# Designing a minibinder against malonate decarboxylase acyl carrier protein

The target is the malonate decarboxylase acyl carrier protein from Lentisphaerota.

Target sequence: MEHLEYEFREAGGETKARQSYVLTGVVASGNLEVLMQPKNLEGGCRFVIDTAAKGFAASWQAVLMDFMARFRPANLLVEINDHAASPAVVSLRLDQAYELLTGK

Starting binder sequence: NSKKEKEKRKMIKKILKTLEDDIKFIIRKMFENLKDLFESEEGATLEKVLSIIISSISLLLEQIGNKIIAIYEVLNQ

Computed backbone of the complex, before any changes:
């Protein structure tokens, strides 16, 4: 197991949550579970990851940067439990959680 | 034992529910992306349409495959 944390600061981002949190996915081989919630982080976003696959910190950063660029969220806390999901599966789960959280 | 069997059943149900949600989400996003493409000022080309469809199918197959493997692993604990 590996524990990773990422923080992103995006000027001008916005998150209009319609729920207090969302929990989606499952912790199983090739999958991940995402808990996503609004949090006062002074406009920033924080990702806390527990993953079964060690040594992929650069890949996690790239996937999270892509998510940040596409949605430009703000004040978002994302907690991830991962069992070796591929980058595509991670992006899918994040997009799904964000849509549920924001109602889009 | 009985407790272990119940835990396996609960996990398999969660895996299957997640797969159902994934399929619905992927299909919906595929059609949304196609709609956006056809409404774009640049317009749709066959290459762009096929790229959206193929990418969506590839992701569906990955999700189905991952859930089959996950179920197999639960059953063989």
């Amino acid at each position: 197991m590996e524990h990773l944390e990422y923080e992103f600061r995006e000027a001008g981002g916005e998150t209009k949550a319609r729920q207090s949190y969302v929990l989606t996915g499952v912790v199983a081989s090739g999958n991940l579970e995402v808990l996503m919630q609004p949090k006062n982080l002074e406009g920033g976003c924080r990702f806390v990851i527990d993953t079964a696959a060690k040594g992929f910190a650069a890949s996690w950063q790239a996937v999270l940067m892509d998510f940040m660029a596409r949605f430009r969220p703000a004040n978002l806390l994302v907690e991830i439990n991962d069992h070796a999901a591929s980058p595509a599966v991670v992006s899918l789960r994040l997009d799904q959680a964000y849509e549920l959280l924001t109602g889009k | 034992n009985s407790k272990k069997e119940k835990e396996k059943r609960k996990m398999i149900k969660k895996i299957l529910k997640t797969l159902e949600d994934d399929i619905k989400f992927i299909i919906r996003k595929m059609f949304e992306n196609l709609k956006d493409l056809f409404e774009s000022e640049e317009g749709a080309t066959l290459e762009k349409v096929l790229s959206i469809i193929i990418s969506s199918i590839s992701l569906l197959l990955e999700q189905i495959g991952n859930k089959i493997i996950a179920i197999y692993e639960v059953l063989n604990q």

Every structure and every effect on binding described here is a computed prediction, not a measurement.

## Step 1: D22M and L59M

What happens when the binder takes two methionines, through D22M in helix 1 and L59M in helix 2?

The modelled interface deteriorates. Binder Asp22 originally forms a salt bridge with target Arg93, while Leu59 only grazes target Ala88 and Leu92. The variant cannot be placed reliably on the target. Losing the charge pair is a plausible cause, but the two substitutions cannot be judged separately. The starting design remains the parent, meaning the best design so far.

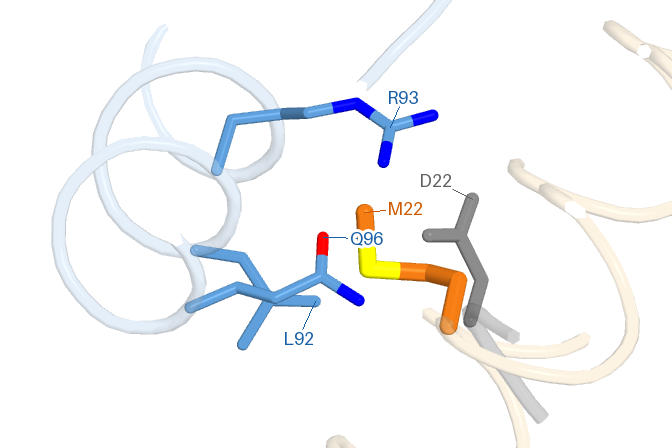
D22M beside target Leu92, Arg93 and Gln96, with the old side chain in gray, the new one in orange and target residues in blue. These views use one predicted model apiece and draw its polar contacts as dashes; the text counts only contacts that most of the models share.

## Step 2: I26D

How does I26D, which puts an acid in place of a hydrophobic side chain in helix 1, affect the design?

It gives a better predicted binder, which becomes the parent. Like the isoleucine, Asp26 rests against target Leu92, but it also forms a salt bridge with target Arg93, which may explain the gain. Other contacts shift too: binder Asp22 gains a hydrogen bond to target Gln96, while binder Gln63 loses its packing against Leu92.

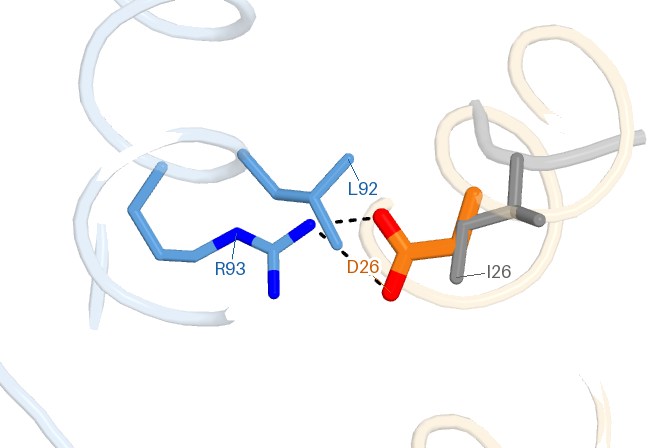
I26D with target Leu92 and Arg93.

## Step 3: K29Q

What does K29Q, from lysine to a neutral amide in helix 1, do?

The variant is a far poorer predicted binder and is dropped. The parent's Lys29 lies against target Leu92; with glutamine, no dependable binding arrangement emerges. Lysine's reach or charge may matter, since it pairs with target Glu99 in the starting design, but its contact in this parent hardly explains so large a loss.

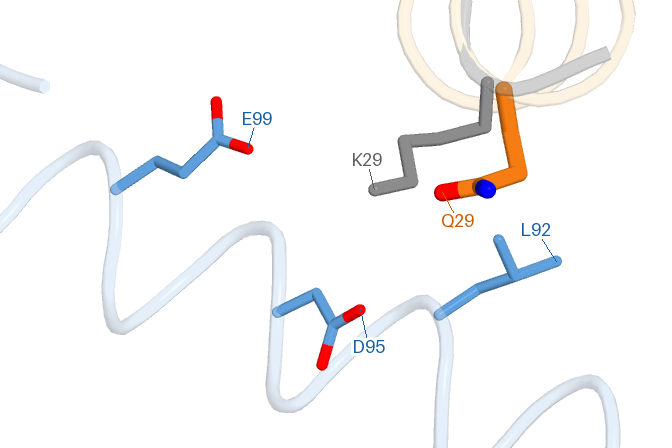
K29Q laid onto the parent's pose, near target Leu92, Asp95 and Glu99.

## Step 4: D22L

How does the binder fare with leucine in helix 1 through D22L alone?

Its modelled interface deteriorates sharply, so Asp22 stays. The aspartate presses against target Arg93, pairs with its charge and hydrogen-bonds to target Gln96. Leucine can make neither polar interaction, and the variant's position on the target becomes uncertain. This suggests that the site needs a polar, preferably acidic, partner.

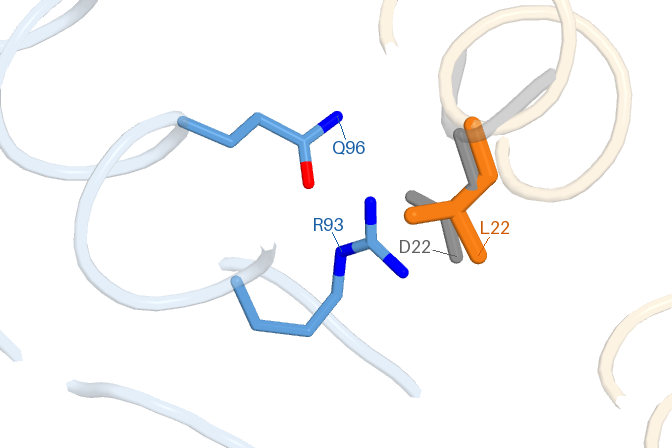
D22L laid onto the parent's pose, with target Arg93 and Gln96.

## Step 5: Q63N

What follows from shortening an amide side chain in helix 2 with Q63N?

Predicted binding is about the same. Binder Gln63 sits against target Val89, whereas asparagine, one methylene shorter, only brushes target Asn31 and Arg93. The Val89 contact seems to contribute little in this parent, which keeps its glutamine.

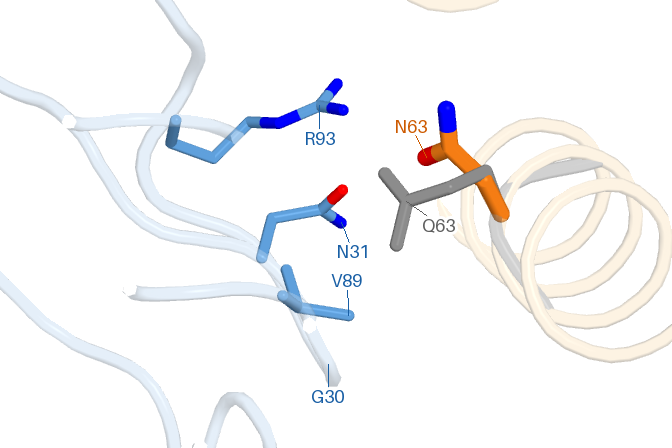
Q63N among target Gly30, Asn31, Val89 and Arg93.

## Step 6: A70G

What is the effect of A70G, which removes a methyl group from helix 2?

The modelled interface improves, and Gly70 is carried forward. Alanine and glycine both make only marginal contact with target Ala28, but binder Asn66 now nestles against target Ser29. Glycine usually costs helix stability; here its small size may let the helix settle against the target's loop, although position 70's own contacts do not explain the gain.

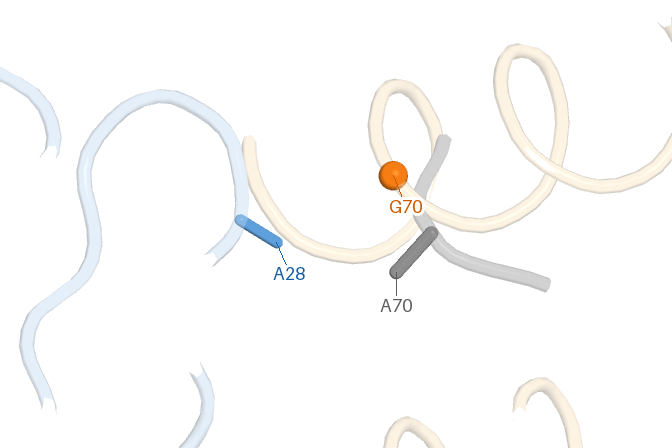
A70G opposite target Ala28.

## Step 7: F25Y

How does the design respond when F25Y adds a hydroxyl to an aromatic ring in helix 1?

The modelled interface holds steady. Both rings lie across target Leu92, Asp95, Gln96 and Glu99, and tyrosine adds a hydrogen bond to Glu99. That bond may do little more than replace bonds to water, leaving the ring's packing as the main contribution. The parent keeps Phe25.

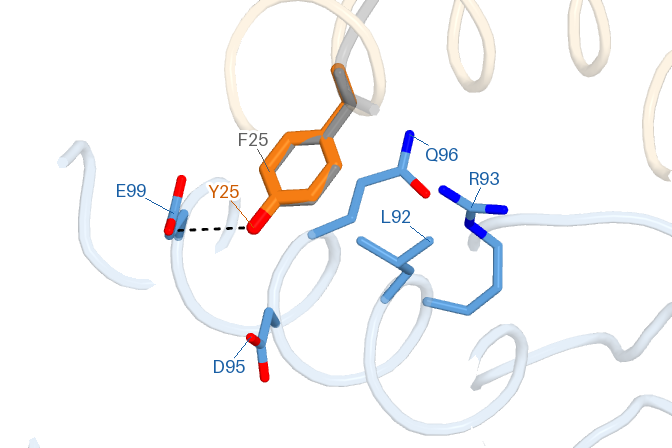
F25Y with target Leu92, Arg93, Asp95, Gln96 and Glu99.

## Step 8: I15W

What happens when I15W places tryptophan in helix 1?

The result is a much poorer predicted binder, and Ile15 is retained. The isoleucine only skims target Val26, while tryptophan packs against both Val26 and Ala28. More contact is therefore no guarantee of a better design. The bulky indole may keep the binder from seating well against this loop.

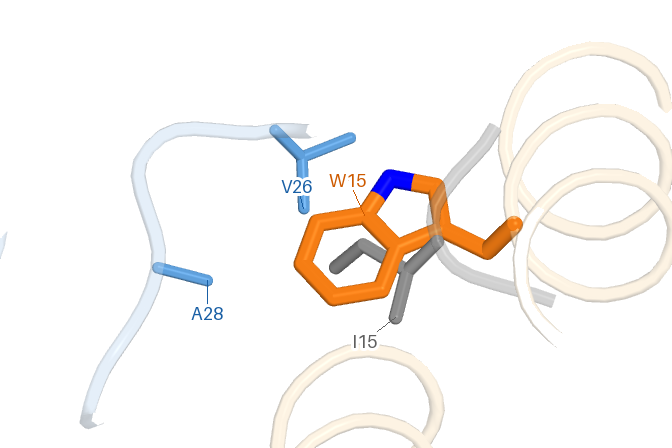
I15W beside target Val26 and Ala28.

## Step 9: D22W and R28Y

What comes of exchanging two charged residues in helix 1 for aromatics, with D22W and R28Y?

The modelled interface deteriorates greatly, and neither substitution is kept. In the parent, Asp22 engages target Arg93 and Gln96, and Arg28 forms a salt bridge with target Glu99. The aromatics cannot form either salt bridge, and the variant has no trustworthy placement. The loss agrees with step 4, but the share due to R28Y is unknown.

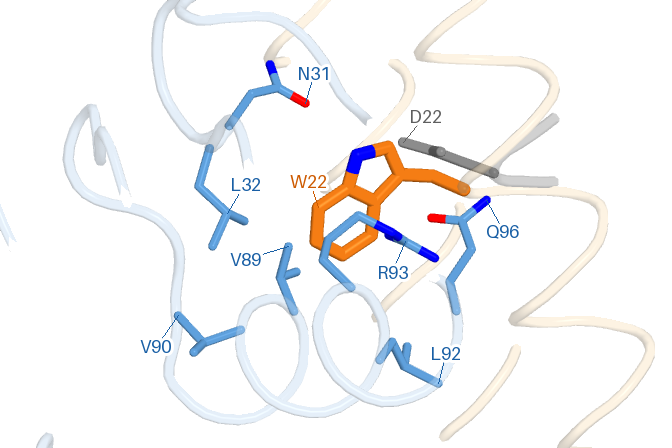
D22W laid onto the parent's pose, amid target residues including Asn31, Val89, Leu92, Arg93 and Gln96.

## Step 10: K67A

How does trimming a lysine in helix 2 with K67A turn out?

This is a better predicted binder and the new parent. Lys67 leans on target Val26 and Asn31 and hydrogen-bonds to the latter. Alanine makes no lasting contact, yet binder Ile15 now reaches target Ala28. In the starting design, Lys67 also lies close to the positive target Arg93, so relief of crowding or repulsion may outweigh the lost hydrogen bond.

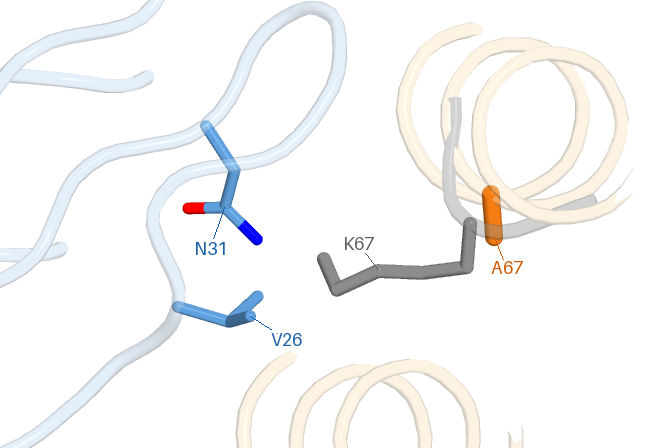
K67A with target Val26 and Asn31.

## Step 11: D26I and L59V

What results from combining D26I, a return to isoleucine in helix 1, with L59V in helix 2?

Together they improve the modelled interface, and both pass into the parent. Ile26 gives up the salt bridge to target Arg93 but stays against target Leu92. Binder Leu59 rests on target Ala88, while the shorter valine only grazes Ala88 and Leu92.

Meanwhile, binder Gln63 gains a hydrogen bond to target Asn31 and packing against Leu92, so helix 2 may be seated more favorably. Neither substitution can be credited alone, but the salt bridge from step 2 is evidently dispensable in this setting.

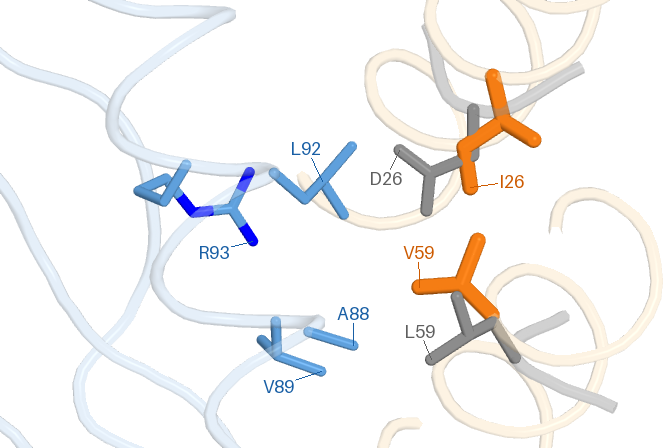
L59V and D26I with target Ala88, Val89, Leu92 and Arg93.

## Step 12: F25Y

What does F25Y do in helix 1 of the current parent?

Again, predicted binding is essentially unchanged, and Phe25 stays. Tyrosine preserves the packing along target Leu92, Asp95, Gln96 and Glu99 and hydrogen-bonds to Glu99. Binder Lys29 also settles against Glu99, and binder Glu32 no longer sits near that like charge. These favorable-looking adjustments bring no clear benefit.

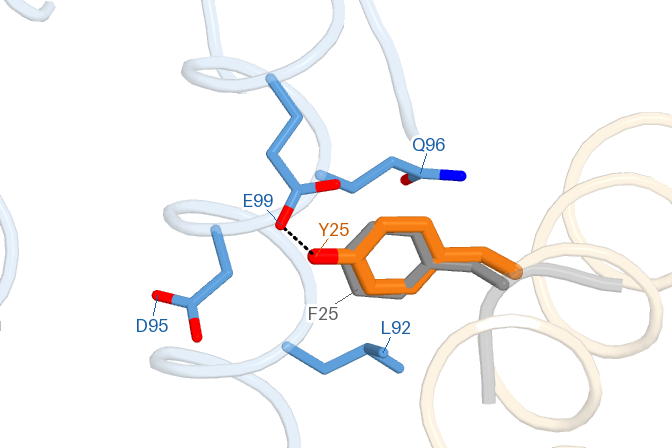
F25Y alongside target Leu92, Arg93, Asp95, Gln96 and Glu99.

## Step 13: I15F

How does phenylalanine fare in helix 1, introduced by I15F?

It makes a far poorer predicted binder and is not kept. Both isoleucine and phenylalanine contact target Val26 and Ala28, so the contacts alone do not explain the drop. Taken with I15W, the result suggests that this loop suits a compact aliphatic side chain better than a large, rigid ring.

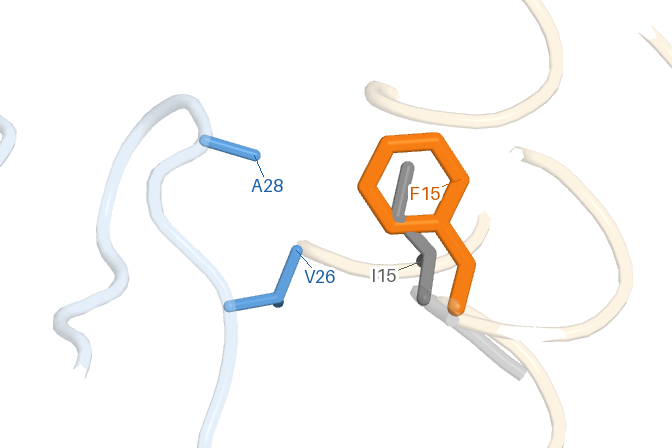
I15F next to target Val26 and Ala28.

## Step 14: R28K

What is the outcome of R28K, which swaps one basic residue for another in helix 1?

The modelled interface is neither clearly better nor worse. Either side chain forms a salt bridge with target Glu99. Arginine sits near the like charge of target Lys104, whereas lysine hydrogen-bonds to that residue's backbone. The shared positive charge probably makes them interchangeable, and the parent keeps Arg28.

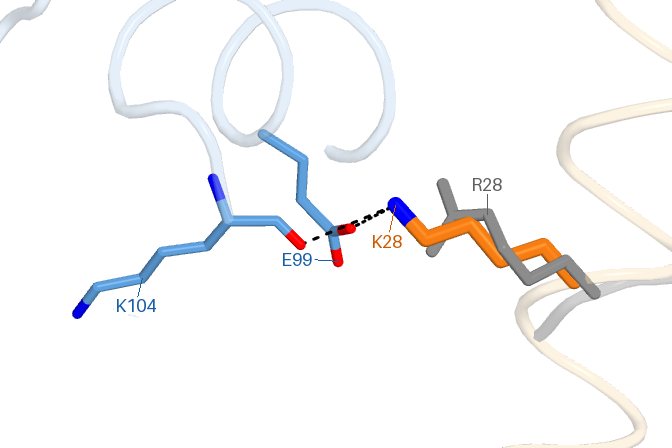
R28K with target Glu99 and Lys104.

## Step 15: E73K

What happens when E73K reverses a charge near the end of helix 2?

Predicted binding stays about level. Binder Glu73 has only glancing contact with target Ser29, while lysine lies more fully against it. Neither forms a salt bridge with the target, which may be why the sign of the charge matters little. Glu73 remains.

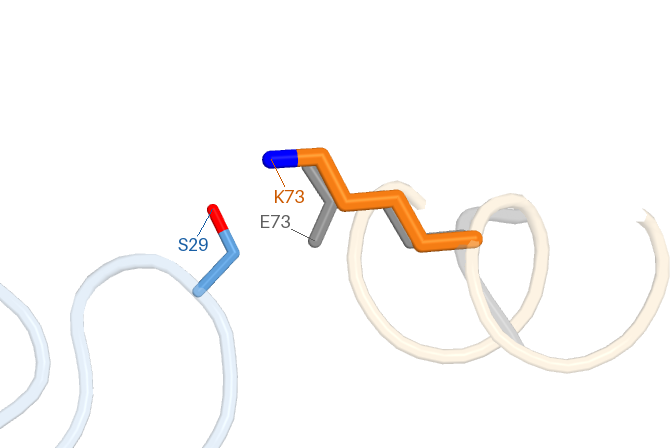
E73K beside target Ser29.

## Step 16: E32I

How does E32I, from an acid to a hydrophobic residue in helix 1, affect the design?

It makes no appreciable difference to predicted binding, and Glu32 is kept. The glutamate forms a salt bridge with target Lys104 but also lies near the negative target Glu99. Isoleucine has no persistent contact with the target. Removing an attraction and a repulsion together may roughly cancel out.

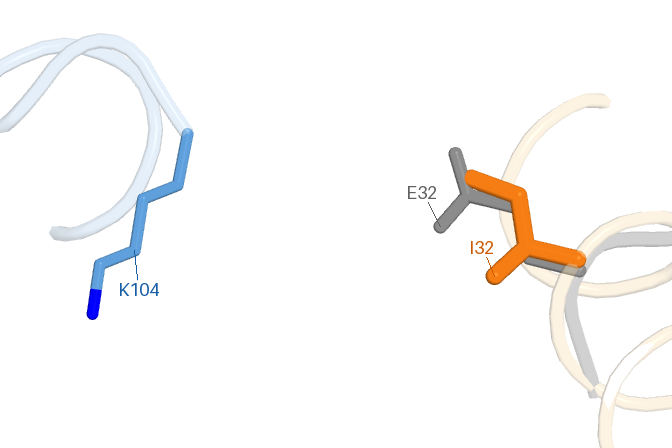
E32I near target Lys104.

## Step 17: K29F

What does an aromatic ring do in place of lysine in helix 1, with K29F?

The modelled interface deteriorates, so Lys29 stays. In this parent the lysine forms a salt bridge with target Glu99; phenylalanine loses it and merely brushes target Asp95. Since glutamine also fares badly here, a long, positively charged side chain appears to be preferred.

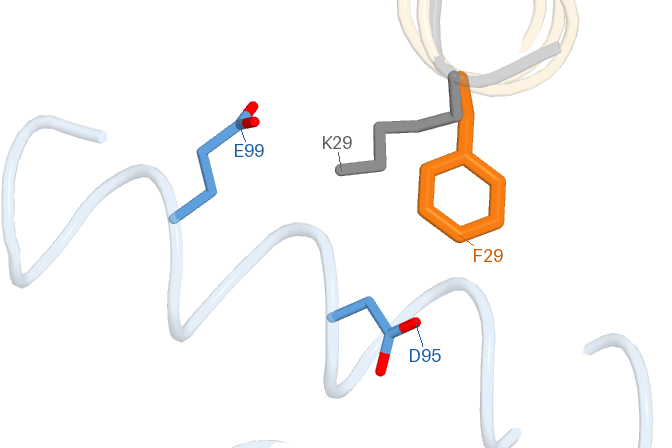
K29F with target Asp95 and Glu99.

## The resulting design

The best design overall carries L59V, K67A and A70G, with position 26 back at its original isoleucine. It is a far better predicted binder than the starting design, and its interface is modelled with confidence.

Final binder sequence: NSKKEKEKRKMIKKILKTLEDDIKFIIRKMFENLKDLFESEEGATLEKVLSIIISSISVLLEQIGNAIIGIYEVLNQ

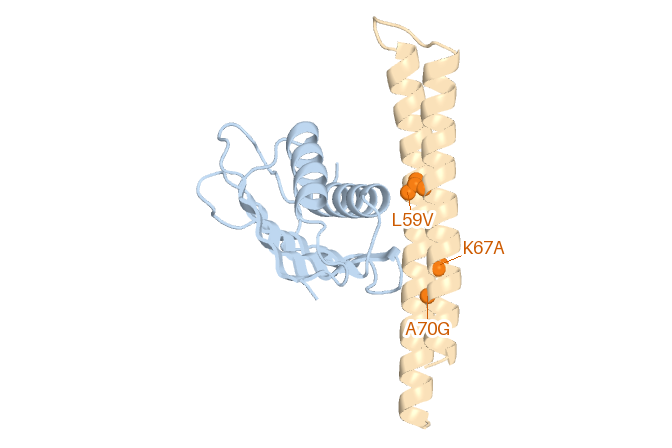
The whole final complex, with the target in pale blue, the binder in pale orange and the L59V, K67A and A70G sites as orange spheres.

## What this target wants from a binder

Along the target's helix, the predictions favor matched charges around a packed center. Binder Asp22 supplies an acid for target Arg93, while binder Arg28 and Lys29 supply positive charges for target Glu99, with lysine serving about as well at 28. Between them, phenylalanine or tyrosine at 25 covers target Leu92, Asp95, Gln96 and Glu99, and binder Ile26 adds contact with Leu92.

Along the target's loop and adjoining strand, binder Lys14, Ile15 and Thr18 gather around target Val26, and Lys14 pairs with target Glu33. From helix 2, the polar Glu62, Gln63 and Asn66 hydrogen-bond to target Ser86, Asn31 and the Gly30 backbone, respectively. Small residues are favored at binder positions 67 and 70, while valine at 59 is supported only together with the return of Ile26.

The predictions argue against aromatic rings at binder position 15, hydrophobic replacements for Asp22 and removal of the charge at 29. They show little to gain from tyrosine's extra hydrogen bond at 25, or from the substitutions tried at 32, 63 and 73.